# Side-chain swaps in a minibinder against an AsnC/Lrp family regulator

The target, a putative AsnC/Lrp family transcriptional regulator from Pseudomonadota, is modelled with this sequence: MAMDEKNAKILRLLQDNARLPIKTIAGSVGLARSSVRERIARMETDGTIRGYKATVMEGSSGADAFRAFLIIRLAKTPARDTVDRIAVLPAVRRCYSIGGEIDVIAEIEAETTRALNSVRDEIASMPHVADLTTAIVLADEKPA

The starting design is a minibinder of 65 residues: SSEEEERDRRAARVLAEALAKEFKSEEAFERFIENFERNPPMDEPFARFLYEAMLRVLRRMRAAQ

In silico complex, binder last:
């Protein structure tokens, strides 16, 4: 069923600025503060509001030094043992098995280029890895 | 968020450029893209970003011939 028009307006305000005081939201939608609080709480409980996130400058959290993709060809397919070994490496965030001329795409993260090269070299030395190409994702410095 | 989306679109562009270089011909790359569309190995929205990025690269390859 269509959402209550007041709830829809509350959501748009929160999507624009989740730190708006309840007083401000209440004034904007023409409701008492307690009513706005109750509506927000209900939308959080029923999953209409899935959560809140901060938008941060890239690198501010100190978590992301270098991202790269490894494009991997295997000399023998299937090579499930090799794929499983790649997928469980701590630096490997995602590992996709695909078909055709490319067998595996692995997304990796590392704090330094030395660490990134070490992970690449470890994967390159695994059984049945025939070819491996690295594509480094360069950071973009245009904030929103 | 729109910033997370932009980072993923950039990553998709980088990957698409790299993937294109792994194929011996544009016809091979086109077949890869077609298979990708039918059975993408990753979830949305990254699958769509990568698909669109690969199509852009393919168009560029054709325009350069």

The site lies across the target's β-strands and adjoining loops. On the target, Phe69, Ile71 and Ile105 form a hydrophobic surface, accompanied by Tyr96, a loop running from Ile98 to Ile102, and the charged side chains of Arg67, Arg73 and Arg94. The binder has three helices. The first supplies most of the starting interface, while the second, the third and the loop between them reach target Ile98, Phe69 and Tyr96, respectively.

All structures and binding effects described here are computed, and none has been measured. Each mutant is built on and compared with the reference, meaning the best design up to that point.

## Helix 1 along the strands

The first mutant is Phe23Arg + Lys24Leu. Binder Phe23, at the end of helix 1, rests against target Glu101 and Ile102, while the following Lys24 only grazes that glutamate. The pair is predicted to weaken binding greatly, and no reliable bound arrangement emerges. Arginine might seem a good partner for glutamate, but losing hydrophobic cover for the isoleucine may matter more, although the swaps cannot be judged separately.

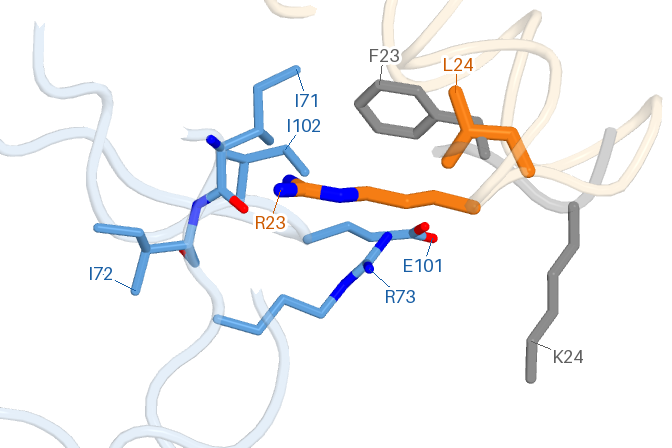
Phe23Arg + Lys24Leu laid onto the reference pose near target Glu101 and Ile102, with old side chains gray, new ones orange and target residues blue. Each close-up shows one of several predicted models, with close polar atoms joined by dashes; only those that persist from model to model count as bonds in the text.

Leu15Lys changes a residue in the middle of helix 1 that lies against target Phe69, Ile71 and Ile105. This mutant ranks far lower than the starting design and cannot be placed on the target with confidence. The likely cause is the cost of burying a charge among nonpolar side chains.

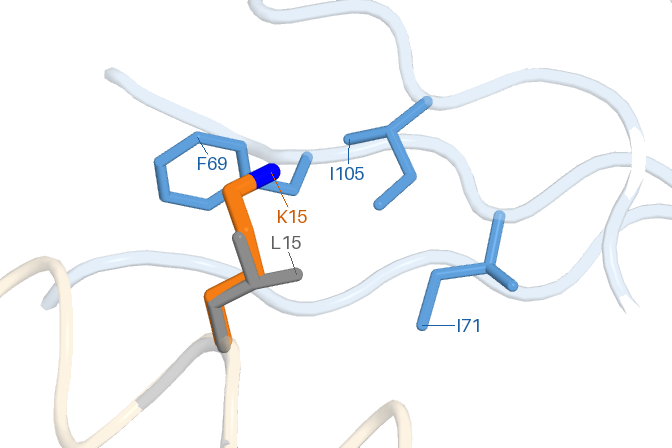
Leu15Lys laid onto the reference pose beside target Phe69, Ile71 and Ile105.

Phe23Leu replaces the ring next to target Glu101 and Ile102 with a smaller hydrophobic group. The swap is predicted to strengthen binding, and this mutant becomes the reference. Leucine keeps the same partners. Nearby, binder Glu22 shifts its packing from target Ile71 and Ile102 to Arg73, and binder Ala11 loses touch with target Val137. A compact side chain may let the helix end settle more comfortably against the loop.

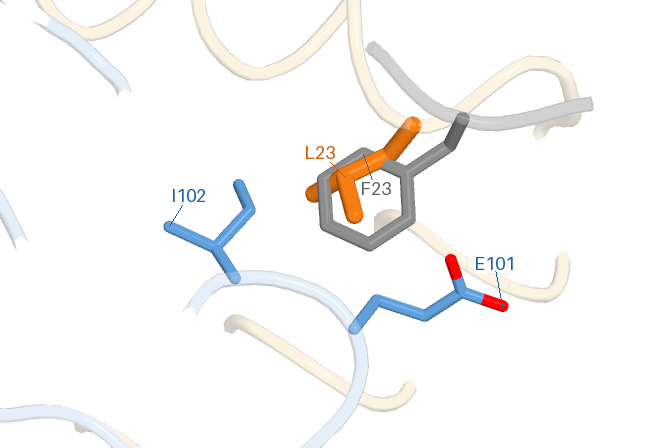
Phe23Leu beside target Glu101 and Ile102.

Glu4Ala + Asp8Lys removes acidic groups from the beginning of helix 1. In the reference, Glu4 has no lasting partner, whereas Asp8 forms a salt bridge with target Arg67. The combination is expected to hurt badly, and its position on the target is uncertain. Charge reversal at position 8 is a plausible explanation, since lysine would face an arginine that previously attracted the binder.

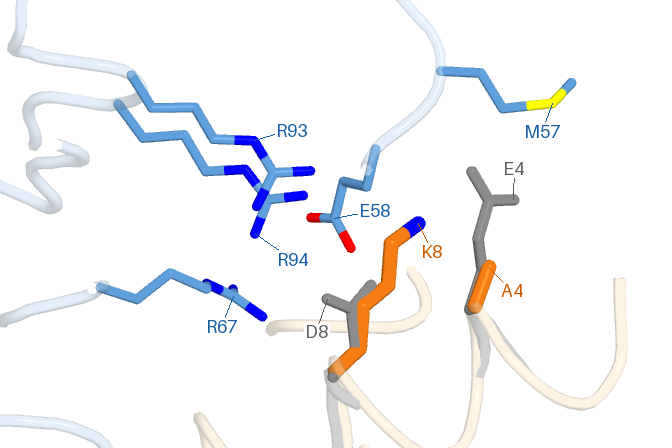
Glu4Ala + Asp8Lys laid onto the reference pose near target Arg67, Arg93 and Arg94.

Leu15Ile exchanges the leucine on target Phe69, Ile71 and Ile105 for its isomer. Binding is predicted to weaken sharply, again without a trustworthy pose. Taken with the lysine result, this suggests that position 15 needs a particular shape as well as hydrophobicity. Isoleucine branches closer to the backbone and is less favorable in a helix.

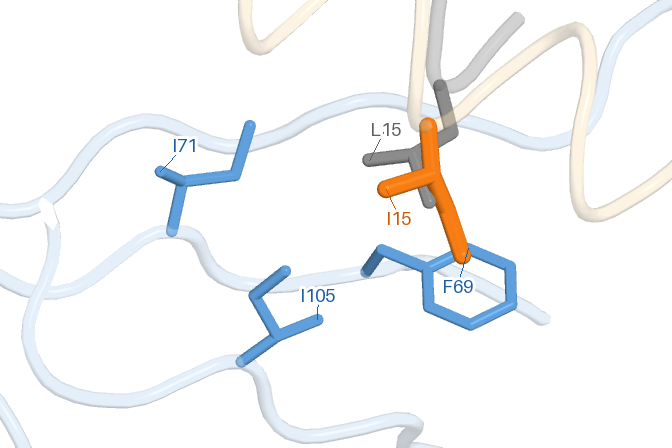
Leu15Ile with target Phe69, Ile71 and Ile105.

## Helices 2 and 3 and their connecting loop

In Glu6Arg + Phe32Ser, the original Glu6 makes no persistent contact, while Phe32 on helix 2 leans on target Ile98. The mutant ranks lower. Neither new residue engages the target; binder Phe36 now meets target Ile98, and binder Glu22 stops packing against target Arg73. The neighboring ring probably compensates only partly for Phe32, though an effect of Arg6 cannot be excluded.

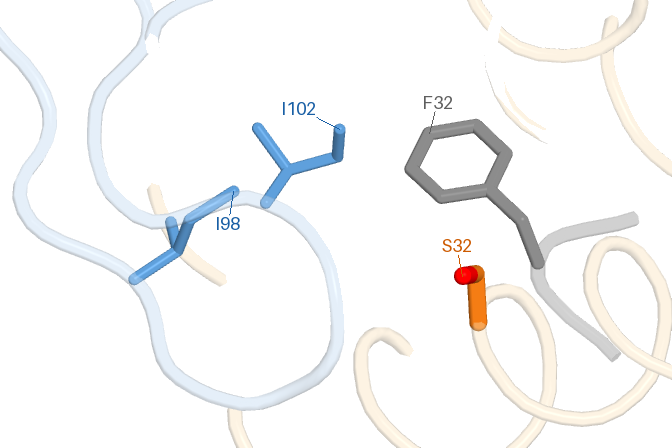
Phe32Ser near target Ile98 and Ile102.

Arg7Ser + Phe46Glu alters an arginine that only brushes target Glu58 and Arg67, along with a helix 3 ring that sits against target Phe69. The pair is predicted to be very harmful, and no dependable complex is obtained. Putting a carboxylate in place of an aromatic contact seems the more likely cause.

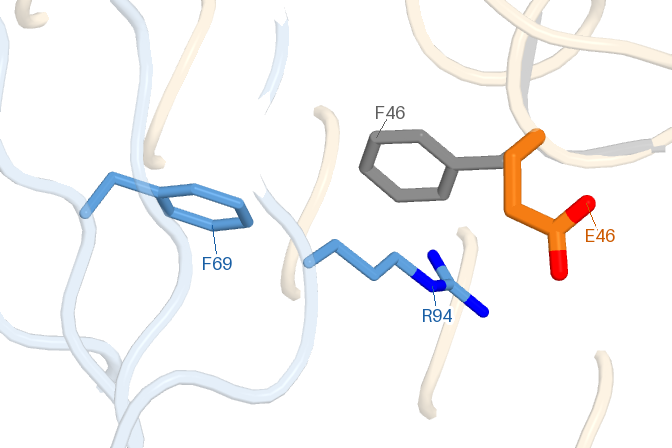
Phe46Glu laid onto the reference pose near target Phe69 and Arg94.

Pro40Val + Met42Tyr changes the loop between helices 2 and 3, where Pro40 has no regular partner and Met42 touches target Tyr96. This mutant ranks far higher and becomes the reference. Val40 takes over the contact with target Tyr96, while Tyr42 makes no steady contact and binder Pro41 leaves target Ile98. Helix 2 also engages more closely: Phe32 reaches target Ile105, Phe36 meets target Tyr96, and Asn35 hydrogen-bonds to the backbone of target Gly99. The gain may come from a reshaped loop that seats the helix better, but neither swap can be credited alone.

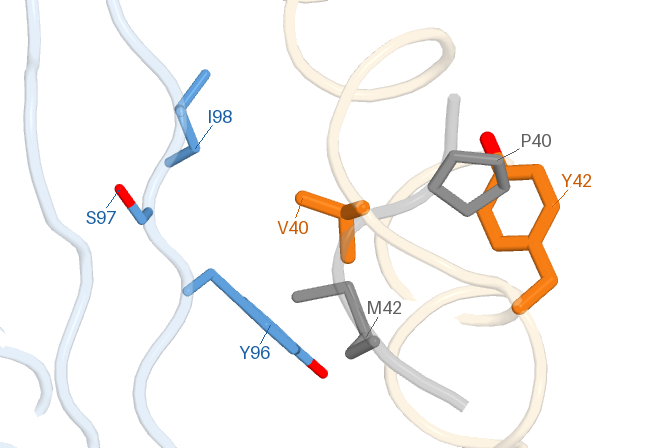
Pro40Val + Met42Tyr beside target Tyr96, Ser97 and Ile98.

## The strand surface and its margins

Asp8Thr + Arg56Glu affects an aspartate that now pairs with target Arg67 and Arg94, and a helix 3 arginine with no stable target contact. The swaps are expected to hurt. Neither new side chain holds on to the target, and binder Asn35 loses its hydrogen bond to target Gly99. As with the earlier lysine mutant, the result is consistent with a need for negative charge at position 8.

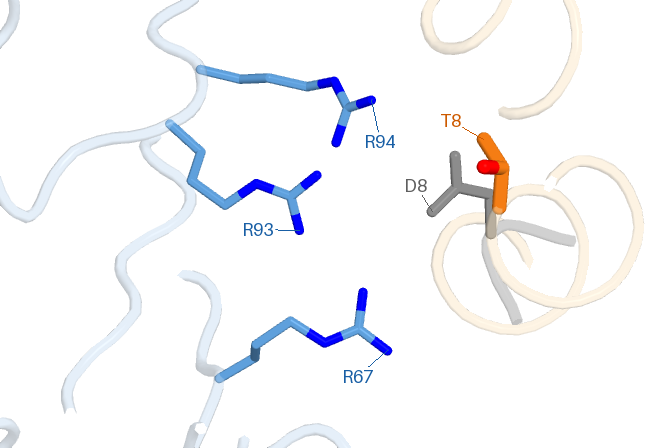
Asp8Thr near target Arg67, Arg93 and Arg94.

Glu3Gly + Ala18Phe combines a swap at Glu3, which has no steady partner, with enlargement of Ala18, which lightly touches target Ile71 and Ala135. Predicted binding is about the same, so the reference is retained. Phe18 lies against target Ile71, Thr133 and Ala135, but binder Leu15 loses target Ile105 and binder Glu22 loses its hydrogen bond to target Thr133. The gains and losses may cancel.

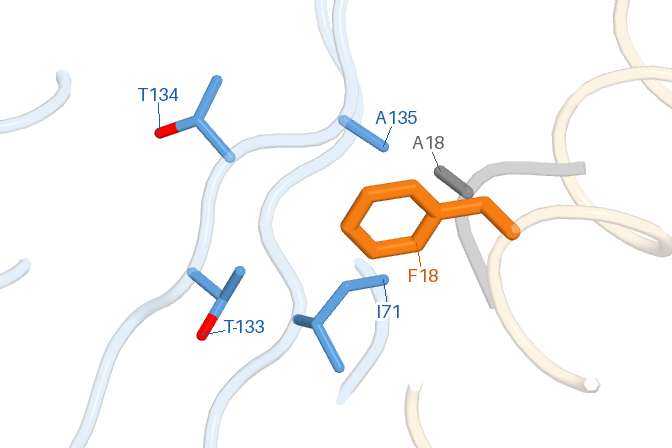
Ala18Phe beside target Ile71, Thr133 and Ala135.

The next mutant is Glu44Asp + Phe46Ile. Binder Glu44, in the loop, forms a salt bridge with target Arg94 and a hydrogen bond with target Tyr96, and Phe46 now fits against target Phe69, Arg94 and Tyr96. A large weakening is predicted. Asp44 preserves the polar interactions, but Ile46 keeps only target Arg94. Although binder Ala47 gains contact with target Tyr96, binder Phe36 loses it, and binder Asp8 no longer pairs with target Arg94. This pattern points toward the missing ring, without clearing Asp44.

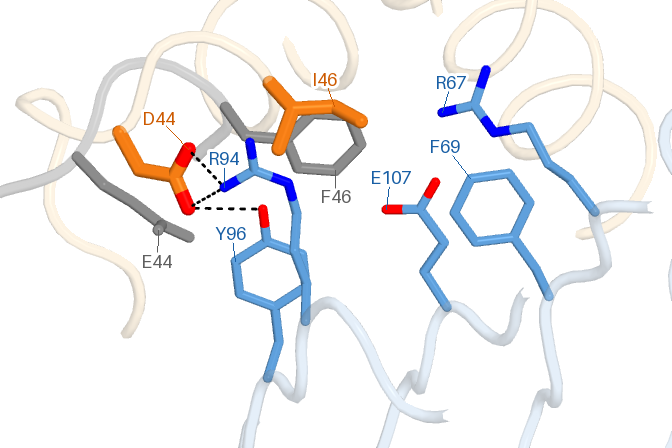
Glu44Asp + Phe46Ile among target Phe69, Arg94 and Tyr96.

Ala11Phe + Phe46Trp enlarges residues that both touch target Phe69, with Phe46 also contacting target Arg94 and Tyr96. The mutant ranks far lower. Trp46 keeps those partners and Phe11 adds target Arg67, while binder Phe36 loses target Tyr96. These contacts do not readily explain so large a drop; crowding around target Phe69 is one possibility.

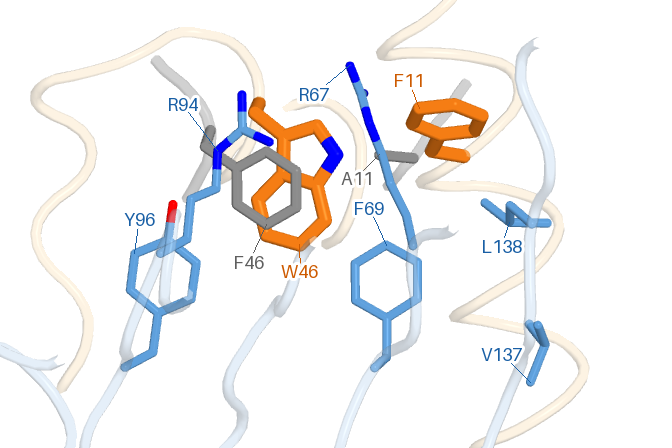
Ala11Phe + Phe46Trp around target Arg67, Phe69, Arg94 and Tyr96.

Arg10Ala trims a helix 1 side chain that only skims target Asp140 in the reference. The swap is predicted to be harmless but brings no clear gain, and it is not carried forward. Ala10 has no lasting contact, which suggests that the arginine contributes little at this edge.

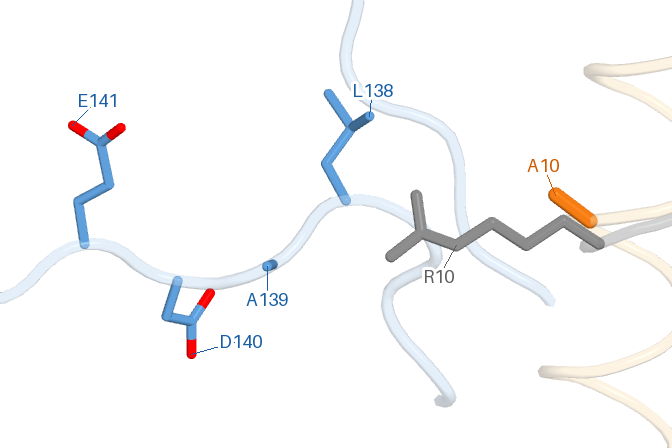
Arg10Ala near target Leu138, Ala139 and Asp140.

Ala18Ile + Leu19Gly changes adjacent helix 1 residues. Ala18 is in marginal contact with target Ile71 and Ala135, and Leu19 nestles against target Ile71 and Ile105. The pair is expected to hurt severely, leaving no convincing placement on the target. Because position 18 has already accommodated phenylalanine, Gly19 is the stronger suspect: it removes a hydrophobic side chain and tends to loosen a helix. The branched Ile18 could also contribute.

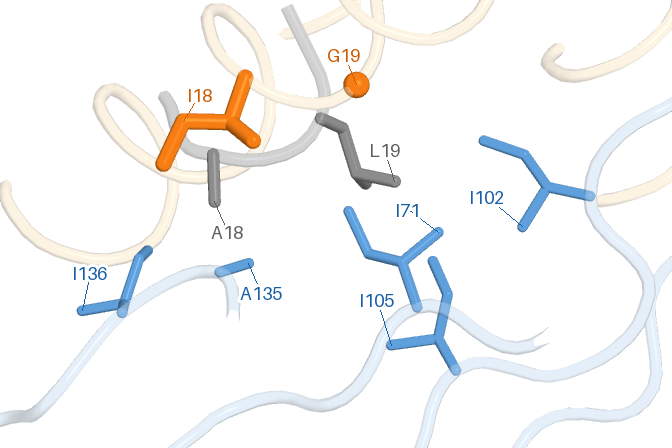
Ala18Ile + Leu19Gly with target Ile71, Ile105 and Ala135.

## Polar contacts around the rim

Arg10His + Glu22Asp changes both ends of the helix 1 interface. Arg10 scarcely reaches target Asp140. Glu22 lies along target Arg73 in a salt bridge and hydrogen-bonds to target Thr133, but sits close to the like charge of target Asp131. Together the swaps are predicted to be helpful, and both enter the reference. His10 hydrogen-bonds to the backbone of target Leu138 and rests on target Asp140. Asp22 keeps the salt bridge and hydrogen bond, touches target Ile71 and is no longer close to target Asp131, although binder Arg31 loses a salt bridge with target Glu101. The new backbone bond, reduced repulsion or both could account for the gain.

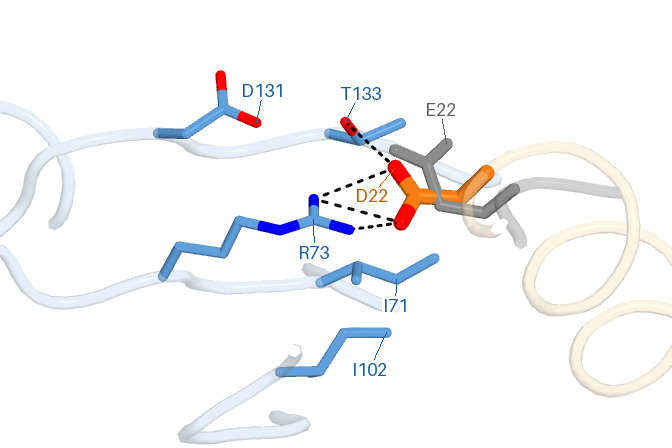
Glu22Asp among target Ile71, Arg73, Asp131 and Thr133.

Asn39Val + Glu44Ile makes two polar residues nonpolar. Asn39, at the end of helix 2, hydrogen-bonds to the backbone of target Ile98, and Glu44 engages target Arg94 and Tyr96. Binding is predicted to be much weaker, with no well-defined pose. Neither replacement can form those side-chain bonds, so either loss could be responsible.

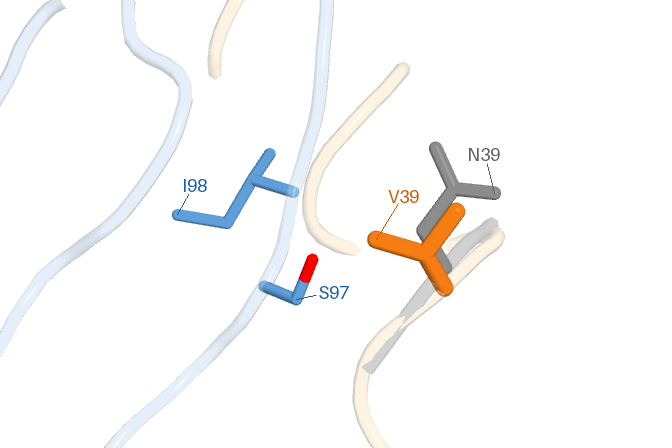
Asn39Val laid onto the reference pose beside target Ser97 and Ile98.

Asn39Arg changes only the asparagine bonded to the backbone of target Ile98. It too ranks far lower, and the binder's placement is unreliable. Position 39 is therefore sensitive even with Glu44 intact. Arginine can donate hydrogen bonds, but its length and charge probably suit this spot poorly compared with a short amide.

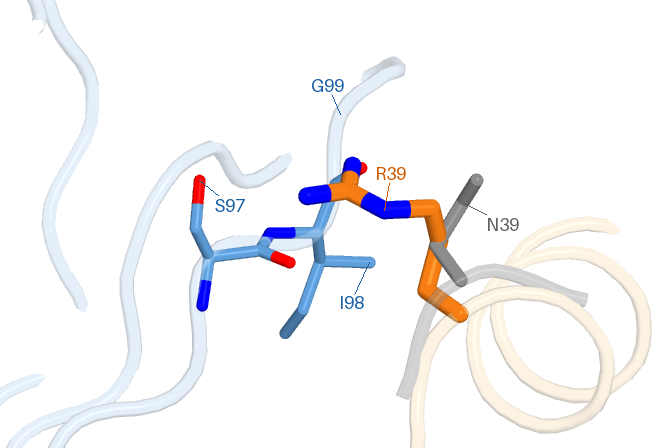
Asn39Arg laid onto the reference pose near target Ser97, Ile98 and Gly99.

Asp22Asn neutralizes the residue that touches target Ile71, pairs with target Arg73 and hydrogen-bonds to target Thr133. The mutant ranks about level with the reference and is not adopted. Asn22 keeps these partners, with a hydrogen bond replacing the salt bridge. Binder Leu15 regains target Ile71, and binder Arg31 again pairs with target Glu101. Length and hydrogen bonding may matter more than charge here.

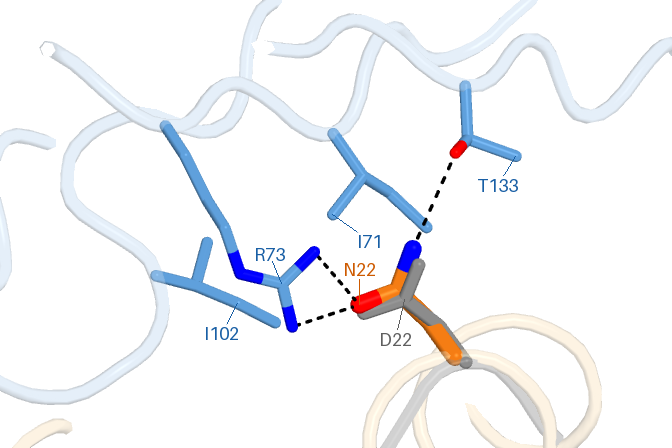
Asp22Asn beside target Ile71, Arg73 and Thr133.

## The interface as a whole

The best design carries Arg10His + Glu22Asp + Phe23Leu + Pro40Val + Met42Tyr and ranks far higher in predicted binding than the start.

Its sequence is: SSEEEERDRHAARVLAEALAKDLKSEEAFERFIENFERNVPYDEPFARFLYEAMLRVLRRMRAAQ

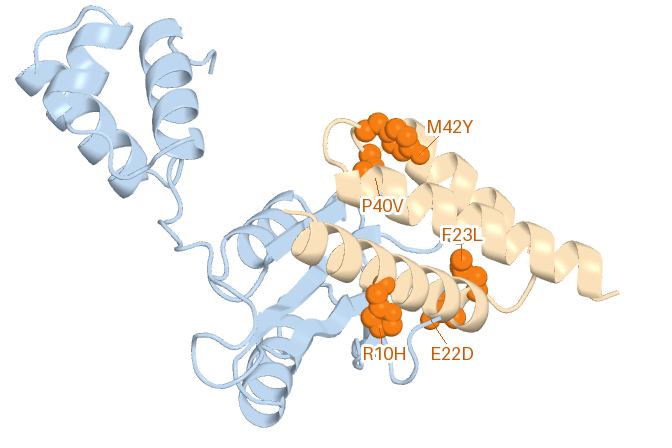
The final complex, with the target pale blue, the binder pale orange and side chains that differ from the start shown as orange spheres.

The predictions favor a closely fitted hydrophobic center. Binder Leu15 and Leu19 cover the patch formed by target Phe69, Ile71 and Ile105, and Leu23 suits target Ile102 better than phenylalanine does. Binder Phe32, Phe36 and Val40 extend the packing around target Tyr96 and Ile98, while binder Phe46 spans target Phe69, Arg94 and Tyr96.

Around this center, the favored pattern places acids at binder positions 8 and 44, facing the region of target Arg67 and Arg94, and asparagine at 39 for the backbone of target Ile98. A short polar residue at 22, either aspartate or asparagine, serves target Arg73 and Thr133. Binder position 10 is more permissive, though histidine there reaches the target backbone.

The predictions disfavor charge or β-branching at position 15 and arginine at 39. Less directly, because the evidence comes from paired swaps, they argue against charges at 23 or 46, loss of the acid at 8, very small residues at 19 or 32, isoleucine at 46, and enlarging 11 and 46 together. This target appears to reward side chains of matching shape more than added bulk.